# Fitting a minibinder to a helical surface of enoyl-CoA hydratase

This site on a bacterial enoyl-CoA hydratase posed a problem of mixed chemistry. A helical patch of glycine, alanine, valine and leucine lay among amides and charges of both signs. A binder had to cover the nonpolar surface while offering partners to the polar groups around it. All structures and binding outcomes described here were computed, not measured.

Target sequence: MKQYTTIKLTEQDAIANVNLLWPDSSRLNLVLLSELIELMDYLEDESACTLIVFQGLSTQQQSLNPTPPDIDHCSKWEKFLVRLERLAGASIACINGFCTRFHFQLALACDYRVATTRSVFQAPEVKEGYLPGMSVFRLAKYTGIGHARRLLFTGAQWSAAEAAGFGIVDRQCEATTFEKAIQESQEALMPIHPKVLQNTRRLLNESFATSYEDAIGHFLAVQNLCLGKLPQ

Starting minibinder, 79 residues: SAELERIEEHRRAVRGSDDPRIERFLYAIEYMFESLAENPPSEELARLFVNDVRRKGGRFPDNENVRSASRIFLERFGN

The two are predicted to dock like this:
């Protein structure tokens, strides 16, 4: 088992449960970043898991004294998020509380978000004088540019219901049924072949910037392999 | 195959480096190689893959990993 100080990793039934020990969503320190990078190395190269479930992406209270990030840590963070979006397995973000700042940025990079009805989402960085990471590239794909501008430029807090209405939260639940909602979400995503998911996600995420003509060859190559493996 | 493993090594060598279009190209060529080797399609589709590799590989004339991976692919499947 991999040894971490900021991450509790448990693996069962092809599911990697990743519990982040990360109580301050404004704090992006080198130990956490190093361990997230080591986790991606492990999941890419050694793990047999096809589903990754993140917890520790919310807090019960907001930080009163947020710490602005170091630019070198921002660079490593963005590379981590891109690696997550390229992983062969599906990713689920589980949210029960305040999901803000770097917690929110990670949640937006996941494939699927389960949130309790009491949960609150916010990206306050613009009002504080800096950028909310490359979440600007992800957020508008979920909400459209108008909602994204309003949320980022006002620093507004979203309820879980609002986040669902804008296309961010995929499953809402009560706190008392949180574990059941997570399990049902795992069951919904688990049948997807990891290579099918990985390539569908890549084409979907890149469709805003990559021409159809440049993407079609990649699609056809993967599709030919997938169809070749289907039962006759 | 040994050829596919060499292409994969070239893709890994450029992970997180210079131009993200280079990693993207090597990612796609790896699948095109596997596709042609393991589930040979119609001649028309195979020709589409070969032409795509030639066109896109030509975008990075000074990149050693692109040149090497393209050469491996085209020696196996090019005319």
């Amino acid at each position: 088992m991999k040894q971490y100080t900021t991450i509790k990793l448990t693996e069962q039934d092809a599911i990697a449960n990743v519990n982040l020990l990360w109580p301050d969503s404004s704090r992006l320190n080198l130990v956490l970043l190093s361990e997230l990078i080591e986790l991606m190395d492990y999941l890419e190269d050694e793990s047999a898991c096809t589903l990754i479930v993140f917890q520790g992406l919310s807090t019960q209270q907001q930080s009163l004294n947020p710490t602005p990030p170091d630019i070198d840590h921002c660079s490593k963070w963005e590379k981590f998020l891109v690696r997550l979006e390229r992983l062969a397995g599906a990713s689920i973000a589980c949210i029960n509380g305040f999901c803000t700042r770097f917690h929110f940025q990670l949640a937006l990079a996941c494939d699927y978000r389960v949130a309790t009805t009491r949960s609150v989402f916010q990206a306050p960085e613009v009002k504080e004088g800096y950028l909310p990471g490359m979440s600007v590239f992800r957020l508008a794909k979920y909400t459209g540019i108008g909602h994204a501008r309003r949320l980022l430029f006002t620093g507004a807090q979203w309820s879980a219901a609002e986040a669902a209405g804008f296309g961010i939260v995929d499953r809402q639940c009560e706190a008392t049924t949180f574990e059941k909602a997570i399990q049902e979400s795992q069951e919904a995503l688990m049948p997807i072949h990891p290579k099918v998911l990985q390539n569908t996600r890549r084409l979907l995420n890149e469709s805003f910037a990559t021409s159809y003509e440049d993407a079609i060859g990649h699609f056809l190559a993967v599709q030919n392999l997938c169809l070749g493996k289907l039962p006759q | 195959s040994a050829e596919l493993e060499r292409i994969e090594e070239h893709r890994r060598a450029v992970r997180g480096s210079d131009d993200p279009r280079i990693e993207r190209f090597l990612y796609a060529i790896e699948y095109m190689f596997e596709s042609l080797a393991e589930n040979p399609p119609s001649e028309e589709l195979a020709r589409l893959f070969v032409n795509d590799v030639r066109r896109k590989g030509g975008r990075f004339p000074d990149n050693e990993n692109v040149r090497s991976a393209s050469r491996i692919f085209l020696e196996r499947f090019g005319n």

The binder's second helix lay across the site, flanked by contacts from its first and third. At each step, a script made one or more swaps in the incumbent, the best design up to that point.

## Step 1: S35->Y

Binder S35, in helix 2, sat against target A221 and L225 and hydrogen-bonded to N224 and the A221 backbone. In the presence of S35->Y, predicted binding appeared greatly diminished, and the swap was dropped. The variant could not be placed reliably, so its contacts were unknown. A position so near the target's backbone probably had no room for a ring.

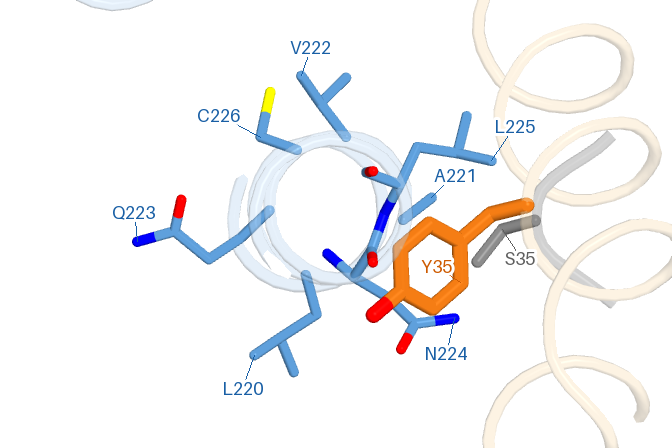
S35->Y laid onto the earlier pose, with the old side chain gray, the new one orange, and target residues including A221, N224 and L225 blue. Only one of the repeated predictions is pictured each time, with dashes for its possible hydrogen bonds; the text follows the consensus of the predictions, so the two can differ.

## Step 2: R15->Q/F49->S

Binder R15, in helix 1, formed a salt bridge with target E44 and lay near R83. Binder F49, in helix 3, covered target L220 and A221. The binder was changed by R15->Q/F49->S, and what followed was a large predicted impairment, so the incumbent stayed. Neither new residue held a lasting contact, and the binder shifted. Losing either the charge pair or the nonpolar cover could have been responsible.

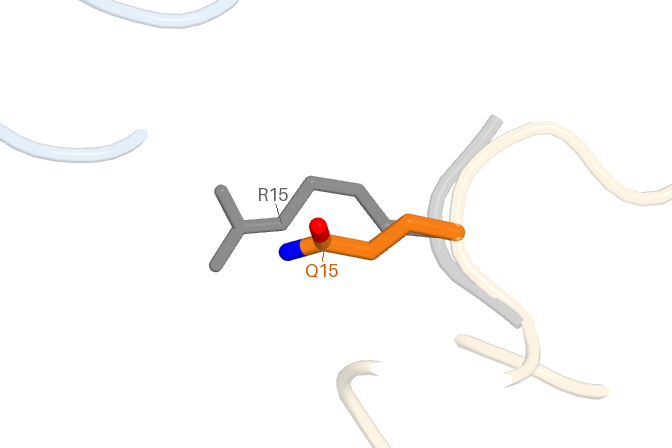
R15->Q, with the old binder laid onto the new pose.

## Step 3: N39->R

Binder N39, in the loop after helix 2, made side-chain and backbone hydrogen bonds with target N224. With N39->R, computed affinity was roughly maintained, and the swap was not adopted. Arginine preserved the bonding to N224 and also reached target G228, which suggested that this loop position could accommodate a longer polar side chain.

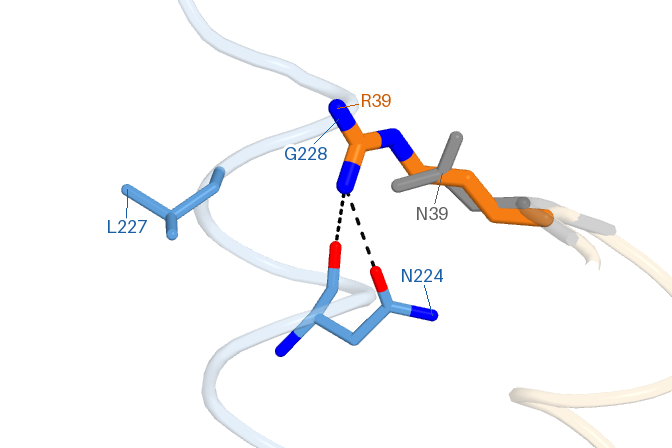
N39->R beside target N224, L227 and G228.

## Step 4: Y31->Q/L36->I

In binder helix 2, Y31 hydrogen-bonded to target N199 and touched V222 and L225, while binder L36 had no regular target partner. The Y31->Q/L36->I variant showed improved predicted binding and became the incumbent. Q31 hydrogen-bonded to target K195 and met H218 and V222, and I36 stayed off the interface. A slimmer, uncharged side chain may have suited position 31, although neither swap was tested alone.

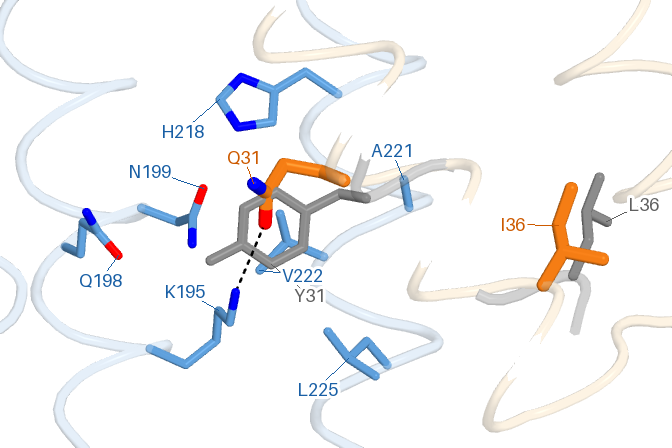
Y31->Q/L36->I, with target residues including K195, N199, H218 and V222.

## Step 5: M32->Y

Binder M32, in helix 2, rested on target G217 and A221. M32->Y amounted to a predicted upgrade to binding and was carried forward. Tyrosine covered the same residues. Glycine and alanine leave a shallow stretch on a helix, which a flat, rigid ring plausibly filled better than flexible methionine.

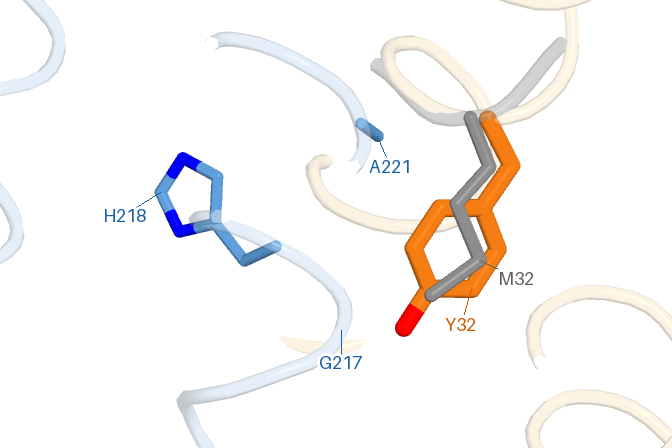
M32->Y beside target G217, H218 and A221.

## Step 6: Q31->K/F49->N

Binder Q31 bonded to target K195 and touched V222, while binder F49 lay over target L220 and A221. Introducing Q31->K/F49->N sharply decreased modelled affinity, and both swaps were discarded. K31 still touched V222 but put a positive charge beside K195, which lost its salt bridge to binder E34. N49 traded nonpolar contact for a hydrogen bond to the backbone of target G217. Repulsion and lost burial may both have contributed.

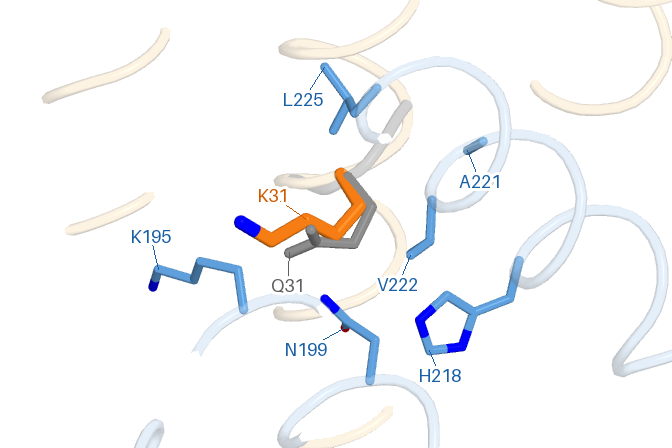
Q31->K, with target residues including K195 and V222.

## Step 7: Y27->L

Binder Y27, in helix 2, hydrogen-bonded to target N199 and leaned against R202 and H218. With Y27->L present, computed binding appeared much weaker, so tyrosine stayed. Leucine only grazed R202, and binder E23 lost its salt bridge to that arginine. The position seemed to need tyrosine's reach, its hydroxyl, or both.

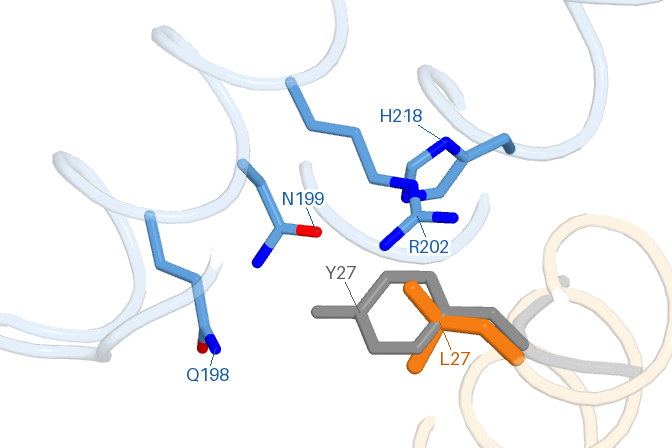
Y27->L beside target Q198, N199, R202 and H218.

## Step 8: F49->W

Binder F49 still contacted target L220 and A221. Changing it by F49->W brought a predicted impairment, and the incumbent stood. Tryptophan kept those partners, also touched target G217 and N224, and hydrogen-bonded to the G217 backbone, while binder L45 lost touch with N224. The richer contacts did not explain the decline, though crowding by the larger ring was possible.

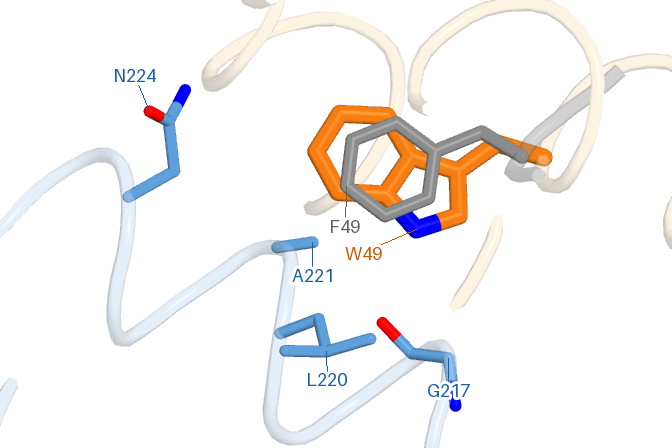
F49->W beside target G217, L220, A221 and N224.

## Step 9: F49->I

F49->I replaced the same binder ring, over target L220 and A221, with a branched side chain. Predicted affinity worsened, and phenylalanine was retained. Isoleucine reached only A221, and new salt bridges from helix 1 did not compensate. Together with the tryptophan result, this suggested that shape mattered here as well as hydrophobicity.

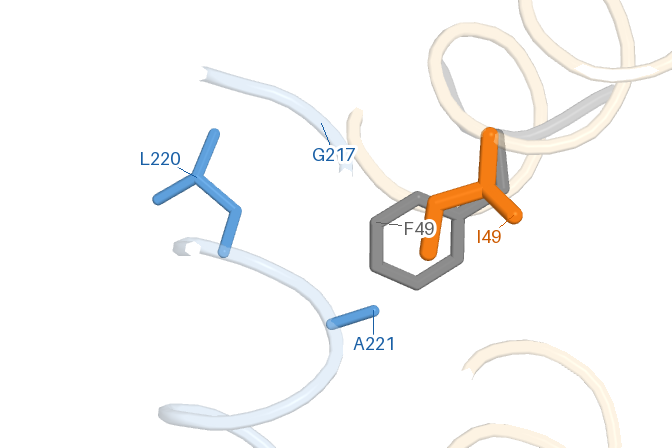
F49->I beside target G217, L220 and A221.

## Step 10: Y27->Q/N39->Y

Binder Y27 engaged target N199, R202 and H218, while binder N39 bonded to target N224 and touched G228. The Y27->Q/N39->Y variant showed greatly reduced predicted binding and was set aside. No trustworthy arrangement emerged from which to read contacts. Step 7 made the loss of Y27 a reasonable suspect, but the loop swap could also have hurt.

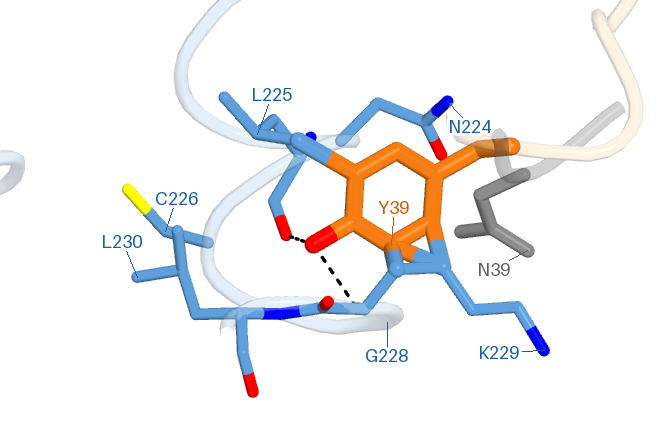
N39->Y, with target residues including N224, G228 and K229.

## Step 11: Q31->R/R59->V

Binder Q31 contacted target K195 and V222, and binder R59, in helix 3, formed a salt bridge with target D214. Q31->R/R59->V was a downgrade to modelled binding and was not kept. R31 touched V222 without bonding to K195, and V59 found no consistent partner. The missing salt bridge or a positive charge near K195 could each have accounted for the decline.

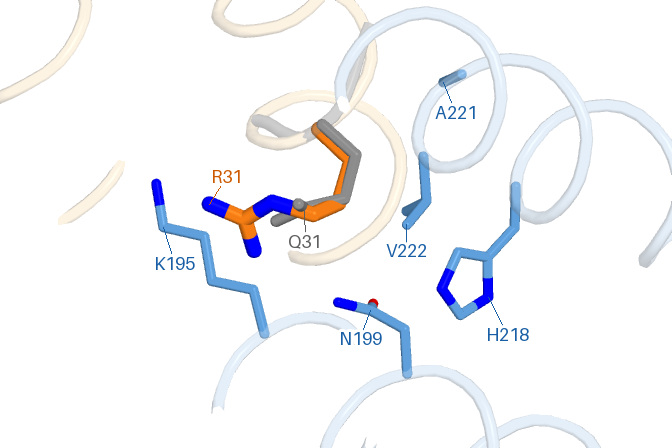
Q31->R, with target residues including K195, H218 and V222.

## Step 12: A28->V

Binder A28, in helix 2, had touched target H218 at the start but no longer did so consistently. Introducing A28->V increased predicted affinity, giving a new incumbent. Valine reached H218, so its extra methyl groups probably filled a small gap. Farther away, binder R11 and R15 gained salt bridges to target E44 and D41, respectively.

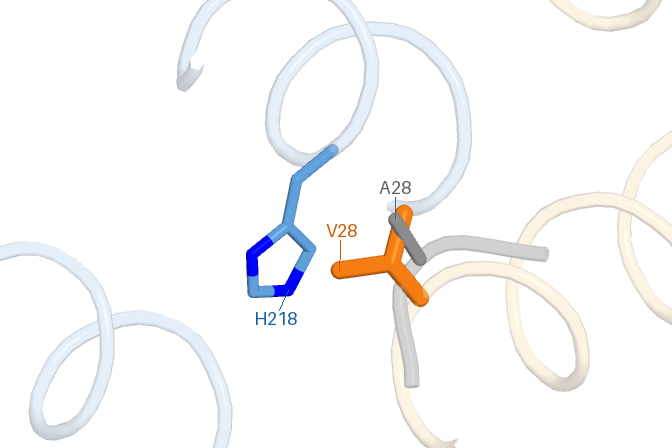
A28->V beside target H218.

## Step 13: G16->H/Q31->L

Binder G16, in a loop, bonded through its backbone to target K79, and binder Q31 still met target K195 and V222. In the presence of G16->H/Q31->L, predicted binding appeared essentially unaffected, and the incumbent remained. H16 hydrogen-bonded to target R83, while L31 nestled against target H218, A221 and V222. Nonpolar contact may have replaced glutamine's hydrogen bond, or the two swaps may have offset each other.

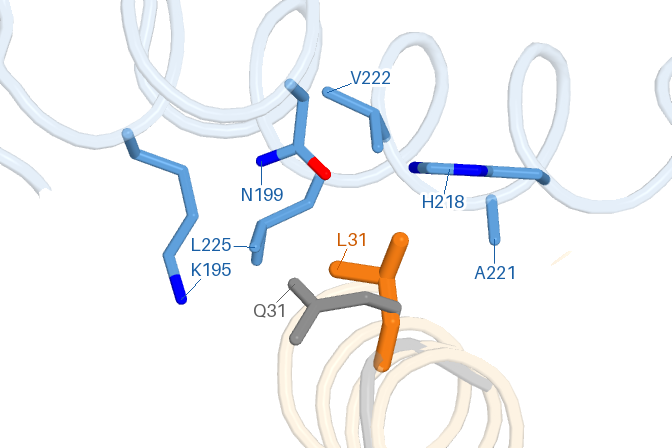
Q31->L, with target residues including H218, A221 and V222.

## Step 14: I29->L/K56->L

Binder I29, in helix 2, had no persistent target contact. Binder K56, in helix 3, lay against target D214 and bonded to its backbone. The binder was changed by I29->L/K56->L, and a predicted enhancement followed, so both swaps were kept. L29 remained off the interface, L56 touched D214 without the hydrogen bond, and binder R24 now bonded to that backbone. These contacts left the cause of the gain unclear.

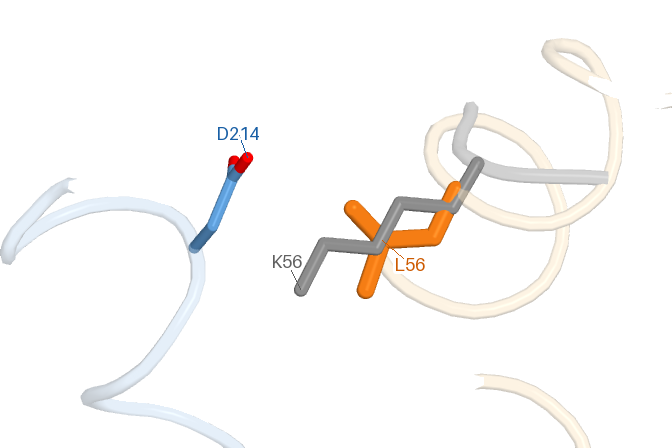
K56->L beside target D214.

## Step 15: R15->T/P41->T

Binder R15 by now formed salt bridges with target D41, E44 and D45 and also contacted R83 and R86. Binder P41, in a loop, just brushed target N224. With R15->T/P41->T, computed affinity worsened, and the pair was rejected. T41 gained a hydrogen bond to N224, but T15 lost hold of the target. Abandoning the acidic cluster probably outweighed the new bond.

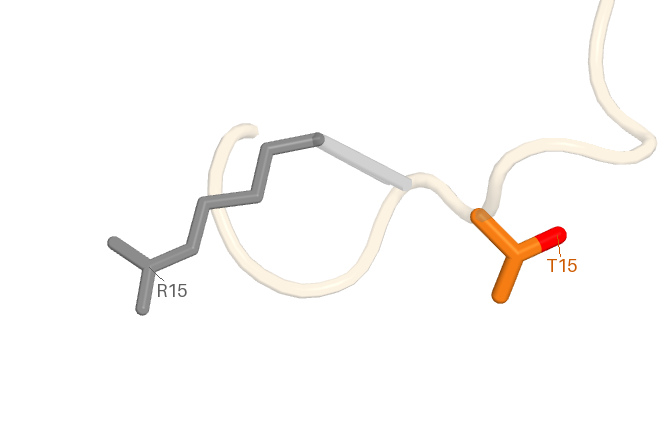
R15->T, with the old binder laid onto the new pose.

## The final design: A28->V/I29->L/Y31->Q/M32->Y/L36->I/K56->L

The incumbent from step 14 was the best overall. Its predicted binding was far better than the starting design's, and its interface was modelled with confidence.

Final sequence: SAELERIEEHRRAVRGSDDPRIERFLYVLEQYFESIAENPPSEELARLFVNDVRRLGGRFPDNENVRSASRIFLERFGN

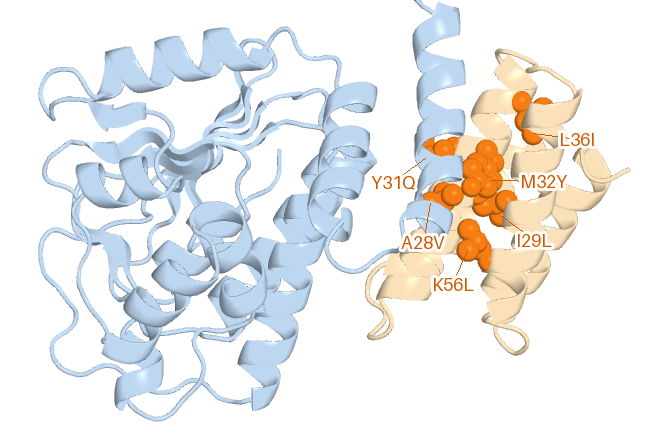
The final complex, with the target pale blue, the binder pale orange, and side chains that differ from the start as orange spheres.

## What this target wants from a binder

Binder helix 2 carried most of the interface. The predictions favored tyrosine at 27 against target N199, R202 and H218, valine at 28 against H218, and tyrosine at 32 over target G217 and A221. They preferred a small serine at binder position 35, bonded to target A221 and N224. Uncharged glutamine or leucine appeared acceptable at 31, though every swap there had a companion. At 39, either asparagine or arginine maintained the bonds to target N224.

On the flanks, the predictions favored binder F49 over target L220 and A221. Paired swaps gave less direct support to binder R15 facing target D41, E44 and D45, to binder R59 facing target D214, and to leucines at binder positions 29 and 56.

The predictions argued against a bulky ring at binder position 35, removing the ring at 27, and changing the size or shape of F49. More tentatively, they disfavored polar residues at 49, a positive charge beside target K195, and giving up the flanking salt bridges.